# Shaping a minibinder for a bacterial ABM domain-containing protein

Our target is a bacterial ABM domain-containing protein.

Target sequence: MAVKILIKRKFKHGNIQAASRFVINNRSGAMQQPGYISSETLRSIDDKDKILVVSMWENMEAWEAWKNSEIRKANVAELNDYLIGEAEYERYSLGLPLE

Starting binder sequence: MSEELIREIVRVVKTSRSEDEMLERVAELLKRTLSAKEHQEVRLSVYQTVQAAWEKYGGKNVPEEELLRALQ

The predicted pose of the binder on its target:
């Protein structure tokens, strides 16, 4: 069952350009992973230092394999100095349960 | 990819109710139809192609021949 992963990050003021480079690089790594389907990066209209990444994966196992990979961990560690707080993760299945 | 699979992908695009439903259905179709080697080789290109078509036209209005050609 496909899933969407929402990753919300708030950056220290003035650091959004560095964040953009990270998001592009980390997406390139994710695209190489088994089970990756797509992703989108969105900037909050109400808070210009806030970025949302929405990614879609074939299943939770595929997402968790990428999340726990050493490649992703290293990418995320490089980002931490630019953040206010920690990234917030939300996990969704597709649609409403109609059946 | 076989011509038969390409036509099924087009059918999925034209009959899905949302872009997310289309992508999930395409992902499942490819996984159950293709060998592991071919699946790995084509899946991202297929996702990007059907997603671009969906965003440009919507599902049922996709020009079928344009999508068939793009999936070659």

Every structure and binding effect here is predicted by computation; none has been measured.

## 1. K31R/H39F/L68R

Engineered into the starting design, K31R/H39F/L68R tightens predicted binding. In the binder's second helix, Arg31 keeps the salt bridge that lysine made with target Glu58. Phe39, in the third helix, only grazes that glutamate, as histidine did, and position 68 still has no lasting contact. Binder Tyr47 actually loses its hydrogen bond to Glu58, so the contacts don't explain the gain. We carry all three substitutions forward as the current lead.

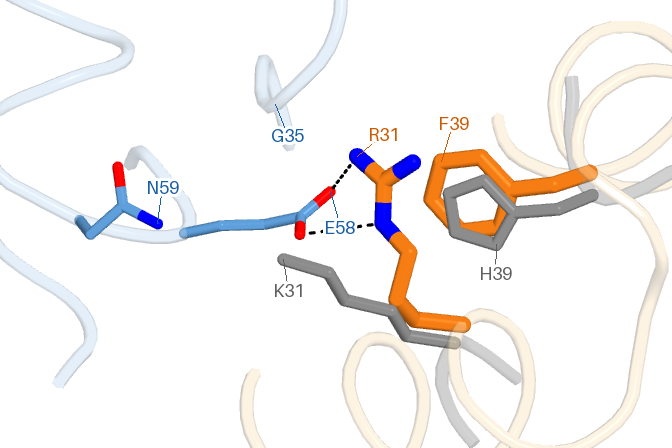
K31R and H39F near target Gly35, Glu58 and Asn59, with old side chains in gray, new ones in orange and target residues in blue. The close-ups each come from a single predicted structure, whose polar contacts are dashed; the discussion ignores those that don't recur across predictions.

## 2. E24W/Y47M

With E24W/Y47M, the binder is predicted to engage the target far less readily. In the lead, Glu24 on helix 2 hydrogen-bonds to the backbone of target Ala2 and rests against Ala2 and Leu94, while Tyr47 on helix 3 lies against target Ile37. The variant has no reliable placement. Tryptophan may be too bulky, or flexible methionine a poor stand-in for a ring.

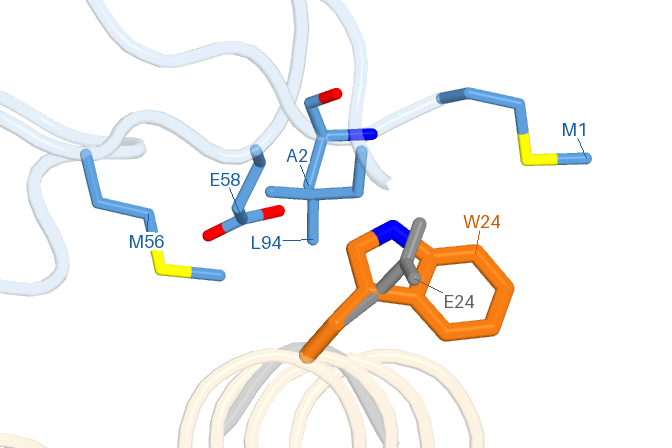
E24W, overlaid on the lead's pose, near target Ala2, Met56 and Leu94.

## 3. L23Q/A27E

L23Q/A27E likely disfavors complex formation strongly. Look at what these helix 2 residues face in the lead: Leu23 meets target Ile37 and Met56, and Ala27 also meets Ile37. That is a greasy patch of strand, where burying an amide or a charge should be costly. This may be why no convincing complex emerges.

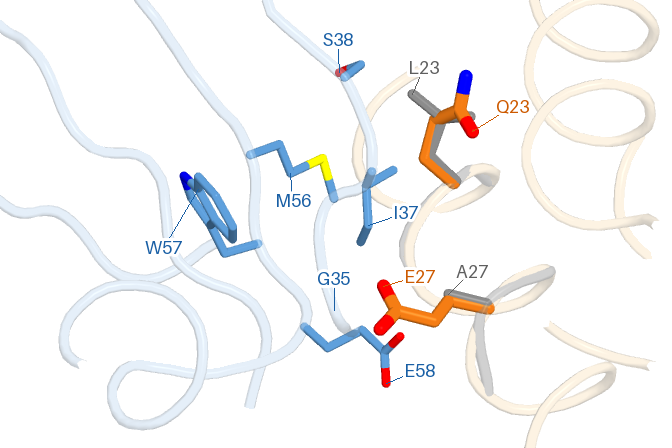
L23Q and A27E, overlaid on the lead's pose, near target Ile37, Met56 and Glu58.

## 4. D20I/E24I

For the D20I/E24I variant, predicted affinity declines sharply, and the binding mode becomes uncertain. The lead's Asp20, on helix 2, forms a salt bridge with target Lys4 and leans on Leu94. Isoleucine can supply neither that bridge nor Glu24's hydrogen bond to the target backbone. We can't separate the cost of the two substitutions.

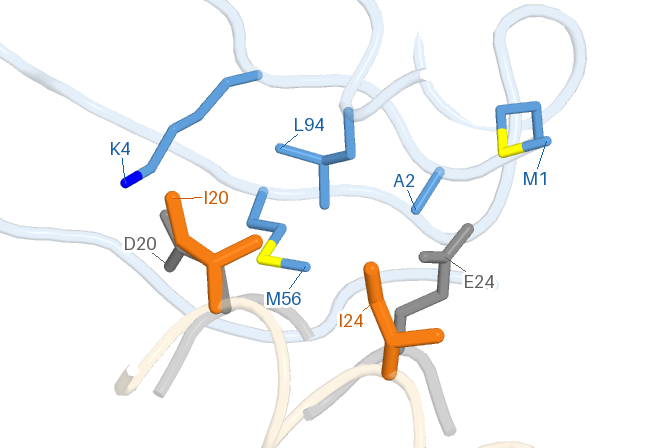
D20I and E24I near target Ala2, Lys4 and Leu94.

## 5. D20F/E28V

Built into the current lead, D20F/E28V loosens predicted binding. Phe20 spreads across target Ala2, Val3, Lys4, Met56, Ser93 and Leu94, but the salt bridge is gone, and binder Glu24 loses touch with Leu94. Position 28, also on helix 2, stays clear of the target. The wider contact apparently doesn't repay the lost charge pair, though Val28 could also be weakening the helix.

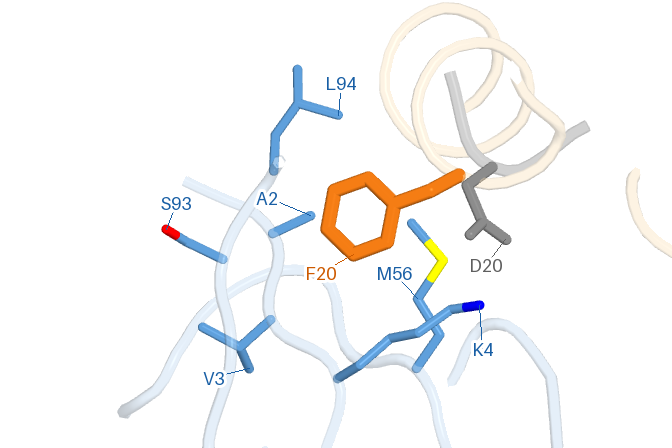
D20F among target Ala2, Val3, Lys4, Met56, Ser93 and Leu94.

## 6. R43F/Q48Y

Give the binder R43F/Q48Y, and it is expected to bind much less readily. Both positions lie on helix 3. In the lead, Arg43 hydrogen-bonds to the backbone of target Met31 and Gln33, while Gln48 just brushes Met31. Phenylalanine's ring has no hydrogen-bond donors, which may be why the variant finds no dependable position, although tyrosine's added bulk could contribute.

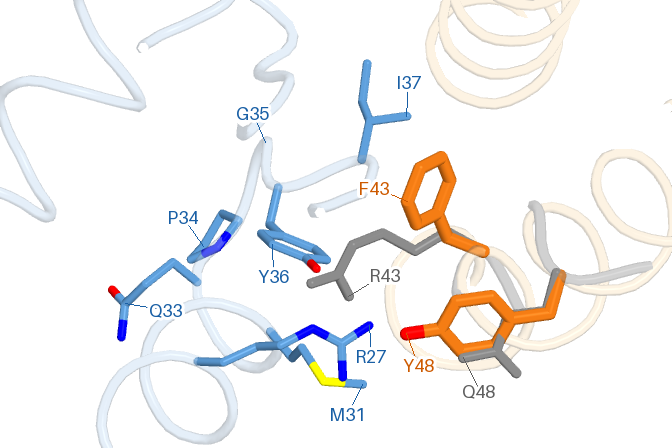
R43F and Q48Y, overlaid on the lead's pose, near target Met31, Gln33 and Tyr36.

## 7. E24Y/R43M

E24Y/R43M likely works heavily against complex formation. Here we disturb backbone hydrogen bonds on both binding helices: Glu24's to target Ala2, and Arg43's to target Met31 and Gln33. Methionine is long but lacks arginine's donors, and tyrosine may crowd position 24. The docking is too uncertain to tell us which matters more.

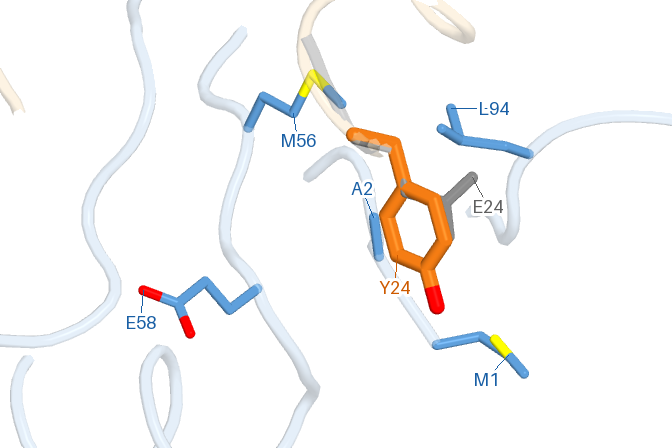
E24Y, overlaid on the lead's pose, near target Ala2, Met56 and Leu94.

## 8. L23Y/F39R

For L23Y/F39R, computed affinity falls steeply, leaving no trustworthy bound arrangement. The lead's Phe39 has only a glancing contact with target Glu58, whereas Leu23 sits against target Ile37 and Met56. I would therefore suspect the larger, more polar tyrosine first, though the arginine isn't cleared.

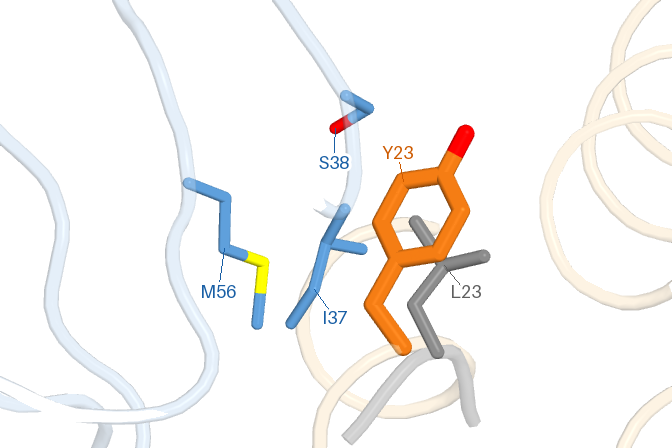
L23Y near target Ile37, Ser38 and Met56.

## 9. R11E/R31K

Introduced into the current lead, R11E/R31K weakens predicted binding. Position 11, on helix 1, has no persistent target contact with either charge. Lys31 keeps the salt bridge to target Glu58, and binder Asp20 even gains packing against target Lys4. Arginine's broader charged group might suit Glu58 better, but the contacts show no clear reason for the decline.

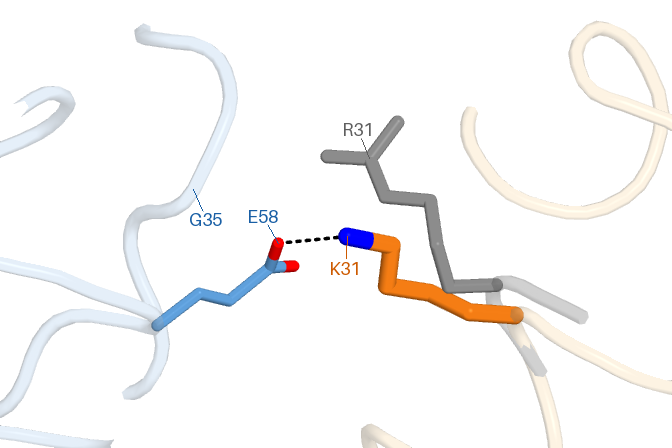
R31K near target Gly35 and Glu58.

## 10. L23W/Y47F

Carrying L23W/Y47F, the binder is modelled as binding far less readily. Both original residues touch target Ile37, and Leu23 also reaches Met56. Tryptophan adds considerable volume there, while phenylalanine removes only Tyr47's hydroxyl. Crowding at position 23 is plausible, but with the variant's placement unresolved, the hydroxyl remains a suspect too.

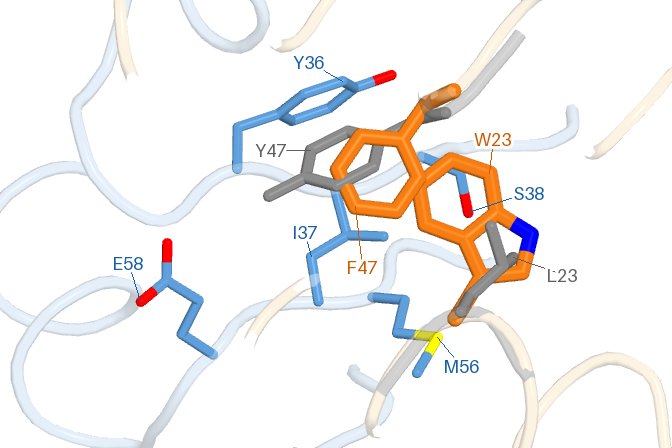
L23W and Y47F, overlaid on the lead's pose, near target Ile37, Met56 and Glu58.

## 11. E24L/L44I

E24L/L44I likely favors complex formation. Leu24 still touches target Ala2, but gives up glutamate's backbone hydrogen bond and its contact with Leu94. On helix 3, Ile44 keeps leucine's contact with target Tyr36 and drops the one with Met31.

So the design improves while losing contacts. Perhaps leucine spares the binder the cost of stripping water from a charge beside nonpolar residues, without the bulk of a ring or the awkward branching of isoleucine. Neither substitution is tested alone, and both join the current lead.

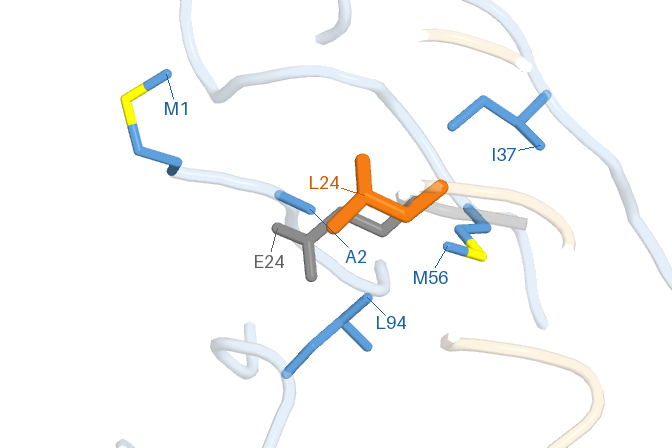
E24L near target Ala2, Met56 and Leu94.

## 12. R11E/A27V

For the R11E/A27V variant, predicted affinity improves. Ala27 is only skimming target Ile37 in the lead, whereas Val27 packs against both Ile37 and Glu58. Binder Leu24 now reaches target Met56 and Leu94 as well, although Arg31 loses some packing against Glu58. Glu11 remains away from the interface, so my inference is that valine fills a small gap. We keep both substitutions.

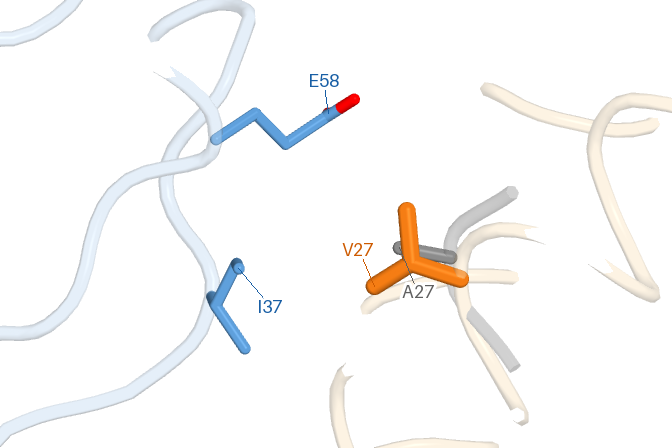
A27V beside target Ile37 and Glu58.

## 13. R31K/A53N

Engineered into this lead, R31K/A53N leaves predicted binding about the same. Lys31 bridges to target Glu58 as arginine does, and position 53, on helix 3, makes no steady contact before or after. Either positive residue seems serviceable here, which cautions us against blaming lysine alone in variant 9. The current lead stays, with Arg31.

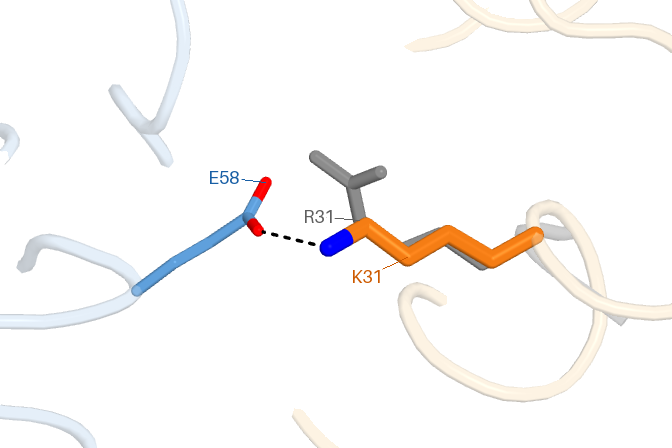
R31K beside target Glu58.

## 14. R17S/R31F/Q51N

With R17S/R31F/Q51N, the binder is expected to bind much less readily, and it cannot be placed with confidence. In the lead, Arg17 sits in a loop with no lasting target contact, and Gln51, on helix 3, scarcely reaches target Ser38. The likeliest cause is Phe31, which has no charge to offer target Glu58.

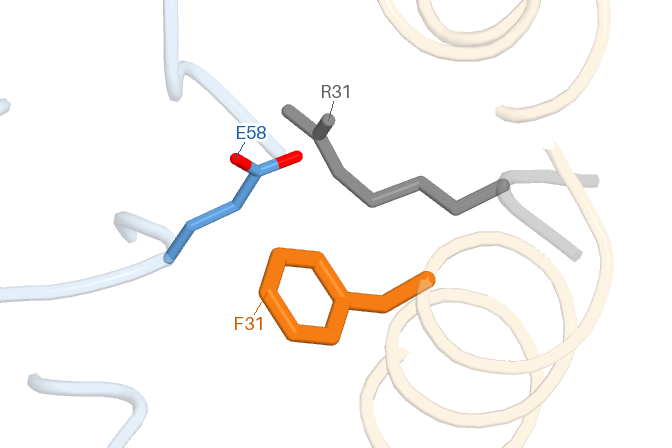
R31F beside target Glu58.

## 15. L24A/Y47F

L24A/Y47F likely sets complex formation back a long way, with no well-defined complex predicted. The lead's Leu24 spans target Ala2, Met56 and Leu94, and alanine is probably too short to cover them. Tyr47, against target Ile37, again loses its hydroxyl, so we can't assign the whole loss to position 24.

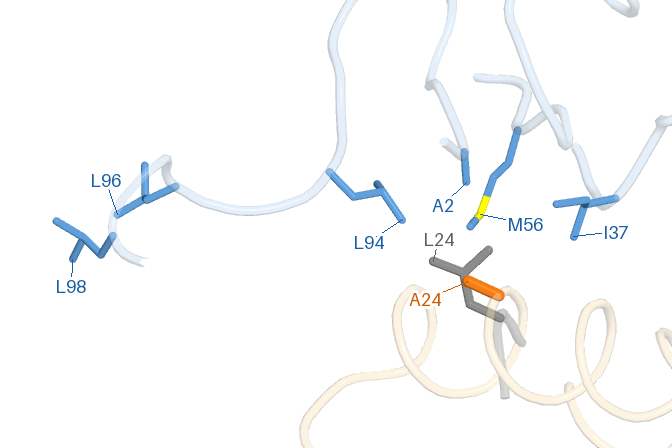
L24A near target Ala2, Met56 and Leu94.

## 16. R17N/D20Y/R31Y

For R17N/D20Y/R31Y, modelled affinity drops markedly. Arg17 has no stable contact to lose, but the tyrosines remove the charges that pair Asp20 with target Lys4 and Arg31 with target Glu58. Those salt bridges lie toward opposite ends of helix 2 and may hold it in register, which would explain why the variant settles into no clear orientation.

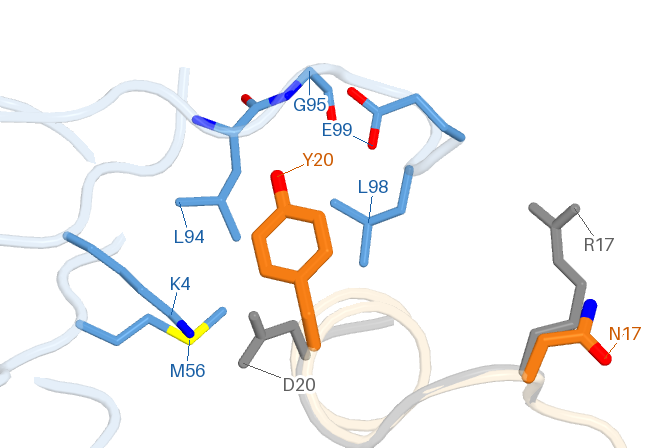
D20Y and R17N, overlaid on the lead's pose, near target Lys4, Met56 and Leu94.

## 17. L23F/R43L

Placed in the current lead, L23F/R43L greatly loosens predicted binding, and the docking is again unreliable. Phenylalanine puts a ring where Leu23 fits against target Ile37 and Met56. Leucine cannot make the hydrogen bonds that Arg43 now forms with the backbone of target Gln33 and Tyr36. Either change could account for the loss.

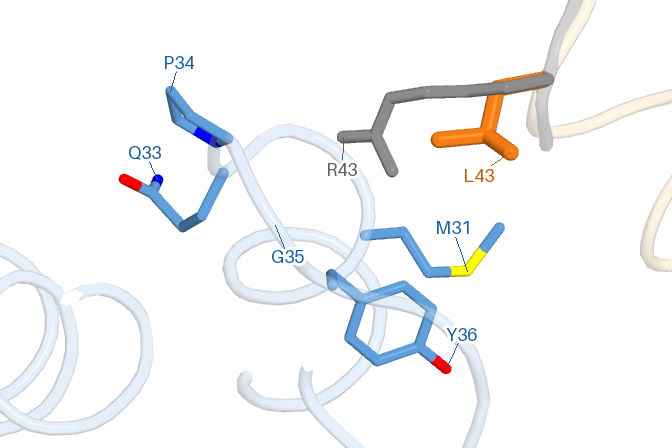
R43L, overlaid on the lead's pose, near target Gln33, Gly35 and Tyr36.

## What this target wants from a binder

The best design is variant 12, which carries R11E/E24L/A27V/K31R/H39F/L44I/L68R. It is predicted to bind far better than the starting design, with a confidently modelled interface.

Final binder sequence: MSEELIREIVEVVKTSRSEDEMLLRVVELLRRTLSAKEFQEVRISVYQTVQAAWEKYGGKNVPEEELRRALQ

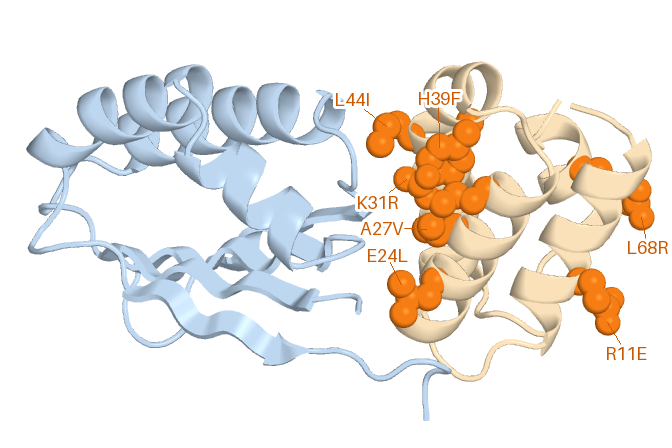
The whole final complex, with the target in pale blue, the binder in pale orange and side chains that differ from the start as orange spheres.

The predictions favor a center of modestly sized aliphatic side chains on binder helix 2. Leu23 covers target Ile37 and Met56, Leu24 covers Ala2, Met56 and Leu94, and Val27 fits against Ile37 and Glu58. On either side, they favor complementary charges: Asp20 for target Lys4, and arginine at 31, with lysine a possible alternative, for target Glu58.

On helix 3, they favor keeping Arg43 as a hydrogen-bond donor to the target's loop backbone, an aliphatic residue such as Ile44 against target Tyr36, and Tyr47 against target Ile37.

They argue against aromatic rings at 23 or 24, polar residues at 23 and 27, alanine or isoleucine at 24, and uncharged replacements at 20, 31 or 43. Because every variant changes several residues, these preferences are inferred from combinations. Taken together, they point to a snug nonpolar center flanked by salt bridges and backbone hydrogen bonds.